# Antibody Fv variants against a Corynebacterium transcriptional regulator

Target, a transcriptional regulator from Corynebacterium: MKPKIIDAESGRELWTAIECAEFSGTARGTFTSYAGRGRAPKPVAKLHGLTLWDSQTIEEWVDDRAAGNKGLINSEETVAVAN

Starting Fv: VH: EVQLVESGGGLVQPGGSLRLSCAASGFTIKYNEMNWVRQAPGKGLEWVGEILNVVGVITTHYAESVKGRFTISRDDSKNSLYLQMNSLKTEDTAVYYCARLNIGPGGRSPGENGLDPWGQGTTVTVSS VL: DIVMTQTPLSLSVTPGQPASISCKSSQSFDKEDDGPYINWVLQKPGQSPQRLIYEFSKRASGVPDRFSGSGSGTDFTLKISRVEAEDVGVYYCMQTLGPPTFGQGTKLEIK

Structure prediction before any mutation:
Amino acid sequence: MKPKIIDAESGRELWTAIECAEFSGTARGTFTSYAGRGRAPKPVAKLHGLTLWDSQTIEEWVDDRAAGNKGLINSEETVAVAN
Amino acid sequence: EVQLVESGGGLVQPGGSLRLSCAASGFTIKYNEMNWVRQAPGKGLEWVGEILNVVGVITTHYAESVKGRFTISRDDSKNSLYLQMNSLKTEDTAVYYCARLNIGPGGRSPGENGLDPWGQGTTVTVSS
Amino acid sequence: DIVMTQTPLSLSVTPGQPASISCKSSQSFDKEDDGPYINWVLQKPGQSPQRLIYEFSKRASGVPDRFSGSGSGTDFTLKISRVEAEDVGVYYCMQTLGPPTFGQGTKLEIK
């Protein structure tokens, strides 16, 4: 059983801090600290006290940081270097 | 080659202003956390401030000692970082470095984390 | 702000002997979080700072294996197993969990 949280209006998957941390490869405390200090995307909802992020925004955030780390130059090269 | 080059340092009187520039090559600053760090003569490293972009949201933070007087900005079209320093004090005398802070998403990034590269530094002297 | 406190502030070492530098933080990092935030930086005489250790224990490219980092919680250590003349300079610990902050620096000299 692998439950998912979905925004009923958009159909977008929403993630808890644990899922965000797993996707980004950080500890949950790390991700929470990043979010609280503005280094990670802001949450988009709460459900019964559970803070939720847009999964697509988290994916974009991770991709942006990976691209910056690889030293992409002048953006004329569009080939991503896989991890 | 990944490189940062600072410029714009010089001699200025207390109360004056100065703008430092940091030109990046070999990487794109748009999605990186960029930092200013200074070192007073004979002293240690002191973080000055940062600028970062989180999915289109620009955020800056400053050390308390410079808050309200210094402003970090960037020009993504020129791949350059700036430090505007106003109301300068003698204690602002230092070598100013720009540095990229790599904080990749854990094991998903092949890059090495930490402050790398550092520029060569530009000297600011505040003296009457 | 997270305060980083280094000891000692000055260290004079006979070539070939070990050296150890301690860094204590004002905020505890749990063990899984320590990797991405604790860094060591070396500033050799007349040079810009350079990354030495990242993720508390990982050597940057080009750093000799005589350098090692360890620690957890609030306590982190940089060790040099055999000091060489090229190791002289000032060593800084730093954290990147919050707005970056540096220790006071430890000046390493050859005795």

Every structure and binding outcome described here is computed, not measured experimentally.

## CDR-H3 and neighbouring loops

The first variant changes R to N at position H:108 and D to H at position L:33 (H: and L: mark the sequentially numbered heavy and light chains; target residues are unprefixed). H:R108 grazes G25, and L:D33 rests against A27. The prediction is level with the starting Fv, which remains the running best. The Fv repositions, and L:H33 forms backbone hydrogen bonds with T30, without evident net benefit.

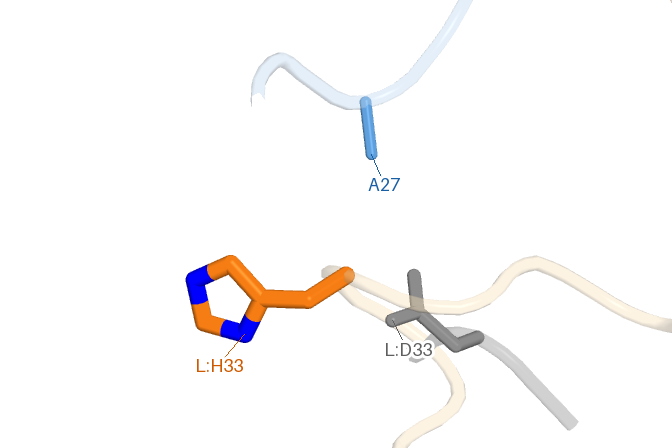
D to H at position L:33 near A27, with the old binder overlaid on the new pose (old side chain gray, new orange, target blue). Throughout, dashed lines are the polar contacts of just the one model drawn; the description keeps to bonds found in a majority of the models.

Next come P to L at position H:105 and P to A at position L:99. H:P105 contacts S24 and V62, while L:P99 has no stable partner. This variant comes out ahead in the prediction and becomes the running best. In an adjusted pose, H:L105 also reaches W61 and R65, H:R108 meets V62, and H:S109 engages R65 and N69. Leucine plausibly fills this partly hydrophobic surface better, although L:A99, which brushes R37, may contribute.

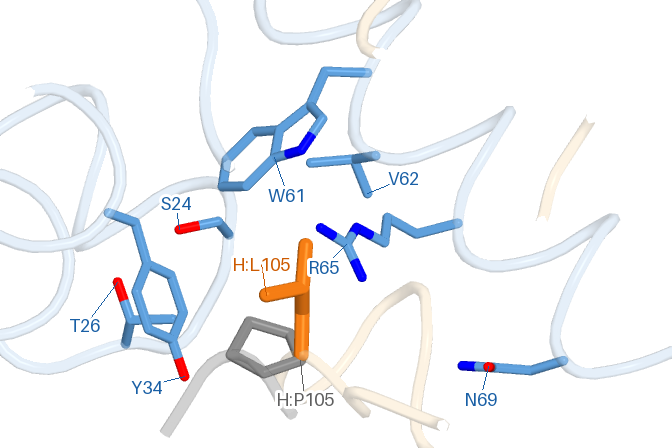
P to L at position H:105, among S24, W61, V62 and R65.

E to D at position H:33 is paired with E to S at position H:112. H:E33 lies against R39 and R65, forming salt bridges with both; H:E112 has no lasting contact. The prediction hardly changes, and neither mutation is kept. The shorter H:D33 bridges only R65, a loss perhaps offset by a new hydrogen bond from the L:G98 backbone to R39.

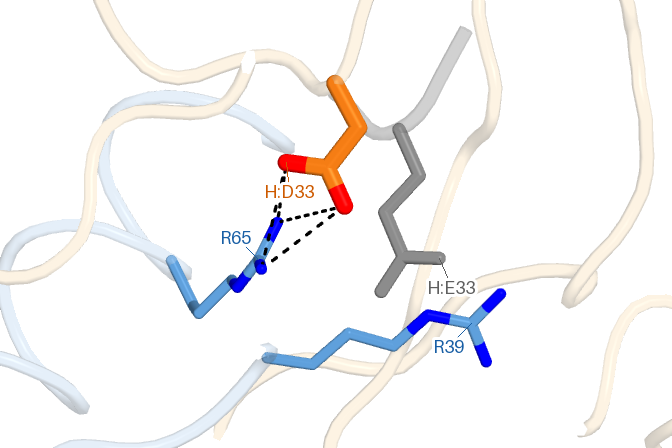
E to D at position H:33, beside R39 and R65.

Another variant combines L to I at position H:105, S to F at position H:109 and Y to I at position L:37. H:L105 touches S24, W61, V62 and R65; H:S109 contacts R65, A66 and N69; L:Y37 hydrogen-bonds to T30. The result is a predicted tie, so the running best stands. H:I105 loses W61 and hydrogen bonds to N69 and T30 disappear, but H:F109 may compensate by covering V62 and A66.

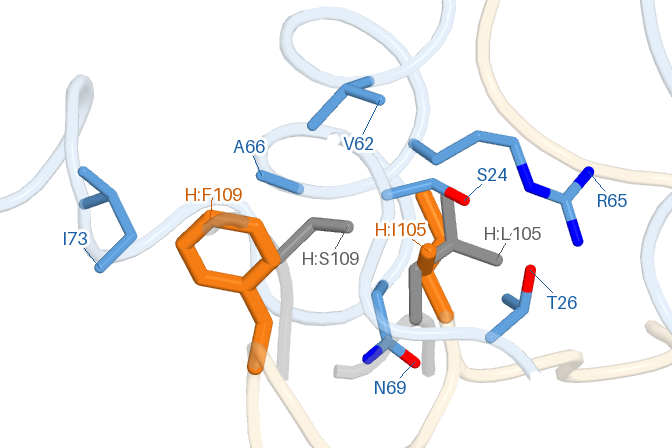
L to I at position H:105 and S to F at position H:109, near S24, V62 and A66.

L to F at position H:105 alters the same leucine, alongside T to Q at position L:96, whose backbone bonds to R39. This pair comes out neither ahead nor behind and is dropped. H:F105 trades V62 for T26 and Y34, and L:Q96 keeps the backbone bond. Position H:105 seems to tolerate several hydrophobic shapes.

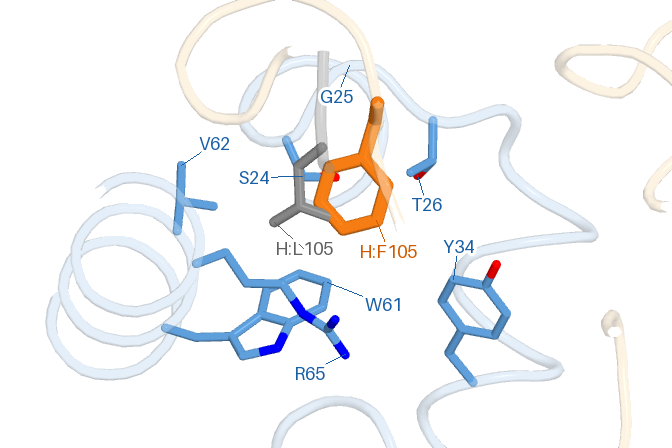
L to F at position H:105, among T26, Y34, W61 and R65.

Y to K at position H:31 accompanies S to T at position H:109. The tyrosine leans on D64, and the serine contacts R65, A66 and N69. In the prediction, the variant falls behind the running best. H:K31 only skims D64 and A67, and H:T109 loses the backbone bond to N69. Either loss could matter; a charge opposite to D64 apparently does not replace the ring's contact.

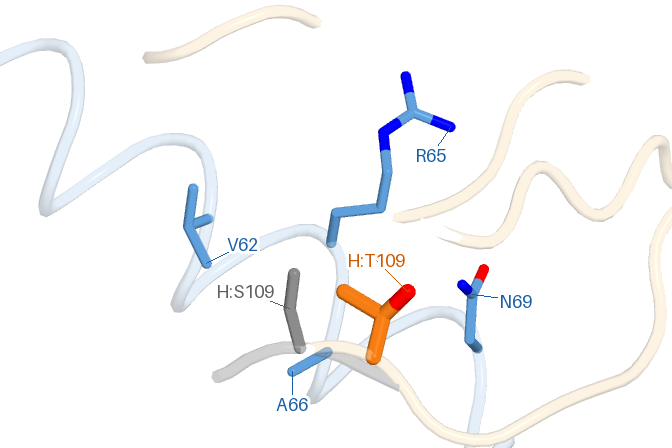
S to T at position H:109, near R65, A66 and N69.

The next mutations are R to I at position H:100, which lacks a stable contact, and I to Q at position H:103, which sits against Y34 and R39. They come out behind in the prediction. H:Q103 disengages, the Fv moves, and H:L105 loses S24. A polar amide probably suits the aromatic Y34 less well, though its effect is not isolated.

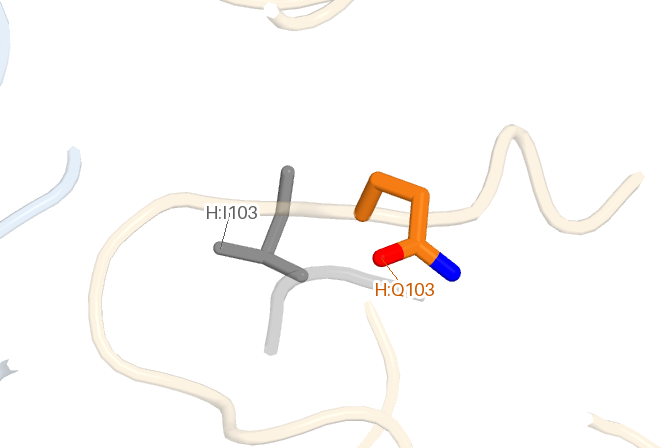
I to Q at position H:103, with the old binder overlaid on the new pose.

## CDR-H2 and the R39 loop

L to T at position H:52, V to W at position H:55 and E to M at position L:32 are tested together. H:L52 contacts R39, H:V55 nestles against T57, E60 and W61, and L:E32 grazes A27. The prediction puts this variant far behind. H:T52 bonds to the G38 backbone, H:W55 contacts P41 and E60, and the displaced Fv loses the salt bridge between H:E33 and R65. Tryptophan may be too bulky for the valine's site.

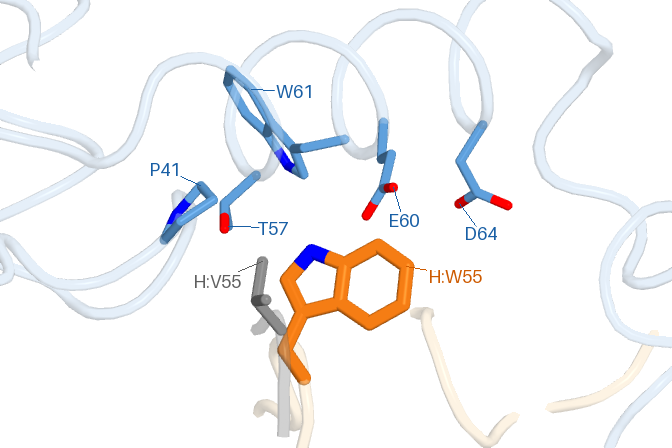
V to W at position H:55, near P41, T57, E60 and W61.

Another combination is L to E at position H:52, V to E at position H:54 and T to Q at position H:59. H:L52 touches R39, H:V54 covers R39, A40, P41 and W61, and H:T59 brushes R37 and G38. It comes out far behind in the prediction. No reliable binding geometry emerges, so contacts cannot explain the result, but burying two carboxylates could be costly even near arginines.

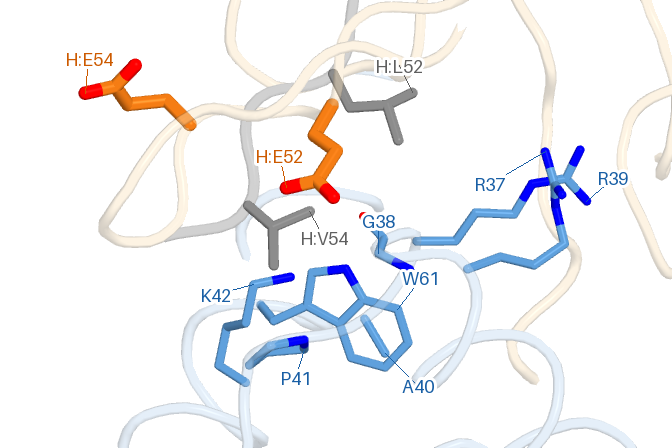
V to E at position H:54 and L to E at position H:52, near R39, P41 and W61.

L to I at position H:52 then joins P to G at position H:110 and E to P at position H:112. The leucine contacts R39, the proline backbone bonds to N69, and the glutamate has no regular partner. Coming out ahead in the prediction, this becomes the running best. H:I52 makes only glancing contacts, and H:G110 and H:P112 no persistent ones. The contacts do not explain the gain; altered CDR-H3 conformational preferences might.

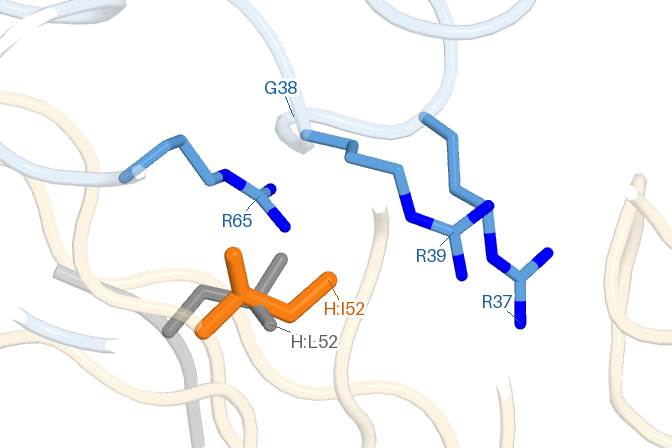
L to I at position H:52, beside R37, G38, R39 and R65.

## CDR-H1, CDR-H3 and the helix around R65

G to D at position H:26 comes with I to T at position H:103. The glycine shares a backbone hydrogen bond with L72, and the isoleucine contacts Y34 and R39. This variant lands far behind in the prediction. H:D26 loses L72, H:T103 merely grazes T30, and the reoriented Fv loses the H:E33 bridge to R65. Reduced backbone freedom, lost hydrophobic bulk or both may be responsible.

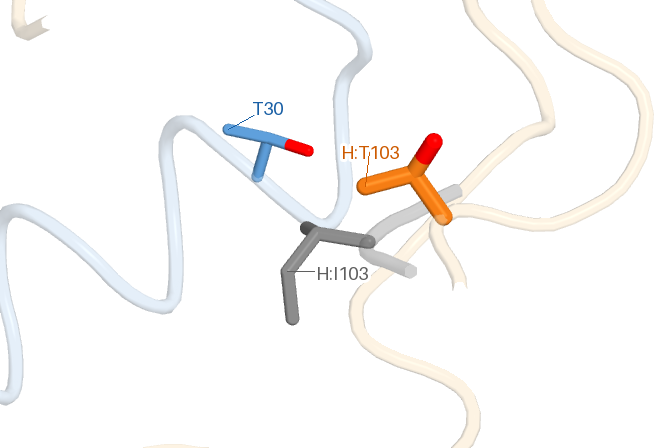
I to T at position H:103 near T30, with the old binder overlaid on the new pose.

Y to N at position H:31 and N to S at position H:32 replace residues that respectively contact D64 and bond to the G68 backbone. The pair comes out behind in the prediction. The pose changes and both smaller residues make only faint contacts, suggesting insufficient reach.

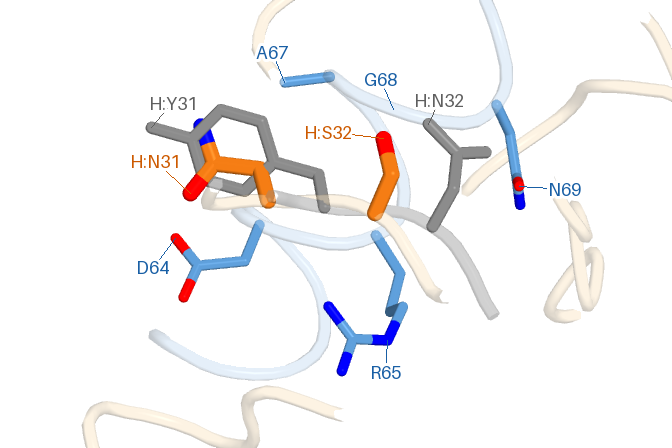
Y to N at position H:31 and N to S at position H:32, near D64 and G68.

Within CDR-H3, L to T at position H:101, N to S at position H:102 and R to L at position H:108 are combined. H:L101 brushes R39, H:N102 brushes N69, and H:R108 lies against F23 and V62. The prediction places them behind the running best. H:T101 and H:S102 disengage, and H:L108 only skims G25 and A27. New Y34 contacts in the rearranged complex apparently fail to offset losses that include the H:E33 bridge to R65.

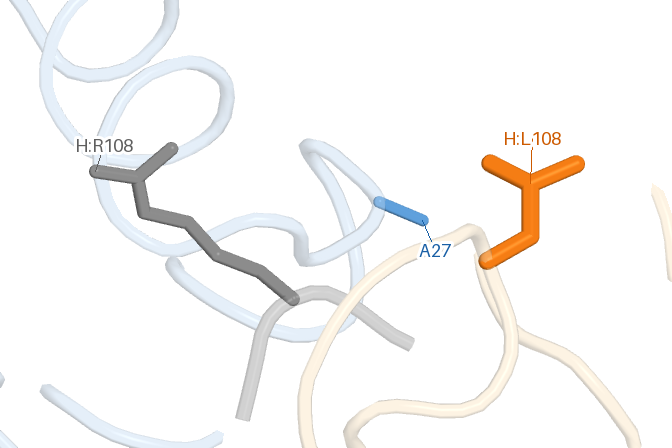
R to L at position H:108 near A27, with the old binder overlaid on the new pose.

R to G at position H:100 and G to D at position H:111 alter residues lightly touching G68 and N69, respectively. This variant comes out far behind in the prediction. H:D111 hydrogen-bonds to N69, but the Fv moves and H:R108 loses V62. Adding one glycine and removing another may reshape the loop.

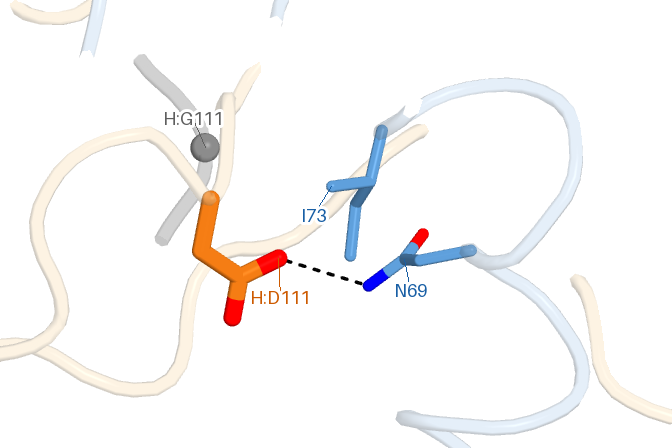
G to D at position H:111, beside N69 and I73.

G to D at position H:111, near N69, is also tried with F to P at position H:27, which grazes G71 and L72. The combination falls behind the running best in the prediction. H:P27 settles against G71 and H:D111 against N69, so contacts offer no clear explanation. Both H:D111 variants trail, hinting that glycine is preferable there.

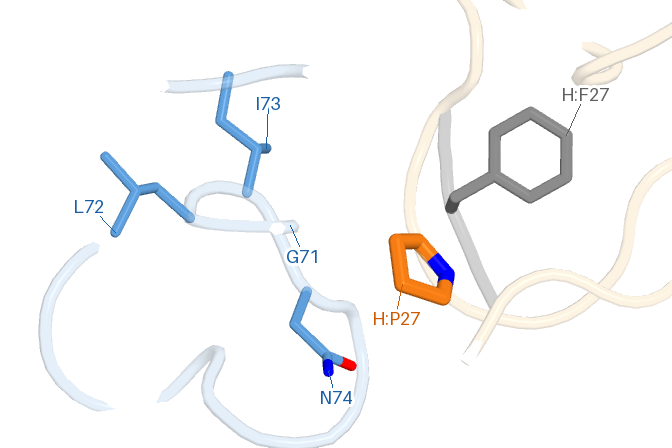
F to P at position H:27, near G71 and L72.

## Contacts around R39 and G68

E to D at position H:33 now accompanies V to T at position H:54. The glutamate bridges R39 and R65, and the valine covers R39, A40, P41 and W61. The variant comes out ahead in the prediction and becomes the running best. H:D33 holds both salt bridges, while H:T54 loses W61 but adds hydrogen bonds to the G38 and R39 backbones. Threonine's hydroxyl on a valine-sized frame plausibly helps, although neither mutation is tested alone.

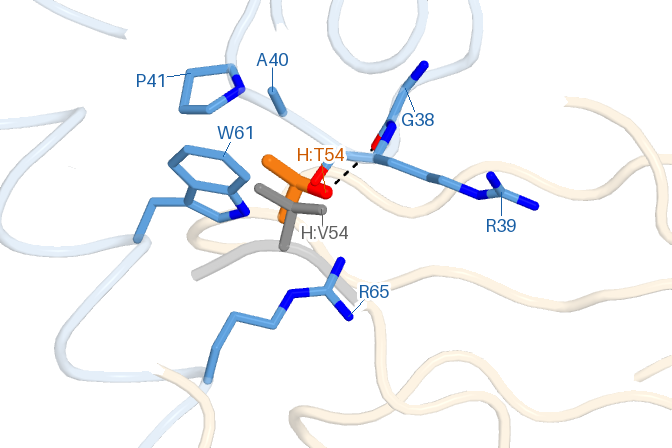
V to T at position H:54, beside G38, R39, A40 and P41.

N to Q at position H:32 is paired with G to W at position L:98. The asparagine hydrogen-bonds to G68 and N69, and the glycine backbone to R39. In the prediction, this pair comes out behind. The Fv repositions and those bonds give way to glancing contacts, possibly because the larger side chains disturb their geometry.

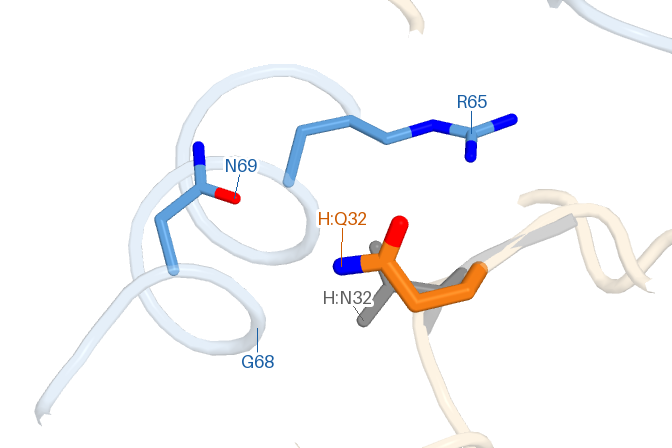
N to Q at position H:32, near R65, G68 and N69.

## The whole interface

The overall best comes out far ahead of the starting Fv in the prediction, with a confidently modelled interface. It carries the new residues H:D33, H:I52, H:T54, H:L105, H:G110, H:P112 and L:A99.

Its sequence: VH: EVQLVESGGGLVQPGGSLRLSCAASGFTIKYNDMNWVRQAPGKGLEWVGEIINTVGVITTHYAESVKGRFTISRDDSKNSLYLQMNSLKTEDTAVYYCARLNIGLGGRSGGPNGLDPWGQGTTVTVSS VL: DIVMTQTPLSLSVTPGQPASISCKSSQSFDKEDDGPYINWVLQKPGQSPQRLIYEFSKRASGVPDRFSGSGSGTDFTLKISRVEAEDVGVYYCMQTLGAPTFGQGTKLEIK

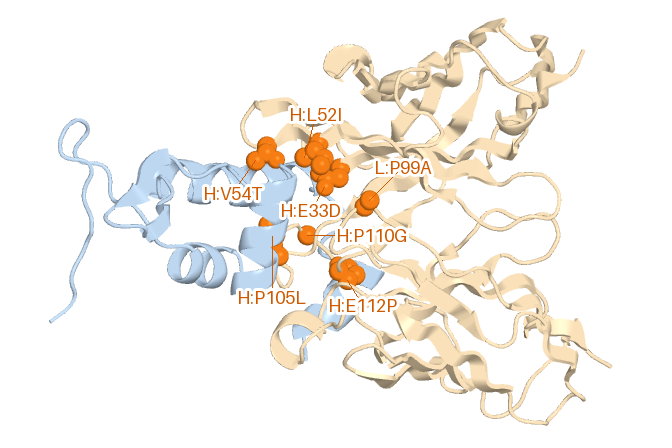
The final complex, with the target pale blue, the binder pale orange and side chains differing from the start as orange spheres.

The predictions favor a binder that surrounds the target's arginines with acids and hydrogen-bond acceptors. H:D33 bridges R39 and R65, H:E50 bridges R37 and R39, and the backbone from L:96 to L:98 also holds R39. Nearby, compact uncharged residues are preferred: H:I52 against R39, H:T54 bonding to the loop backbone, and H:V55 against T57, E60 and W61.

They also favor hydrophobic side chains at H:103 and H:105, against Y34, W61 and R65. Along the helix from D64 to N69, the preferred partners are an aromatic ring at H:31 and a hydrogen-bonding asparagine at H:32.

Because mutations are tested in groups, the cautions are tentative. The predictions argue against polar replacements at H:103, paired glutamates at H:52 and H:54, bulky residues at H:55 or L:98, and replacing H:R100 or H:G111, which may help shape CDR-H3.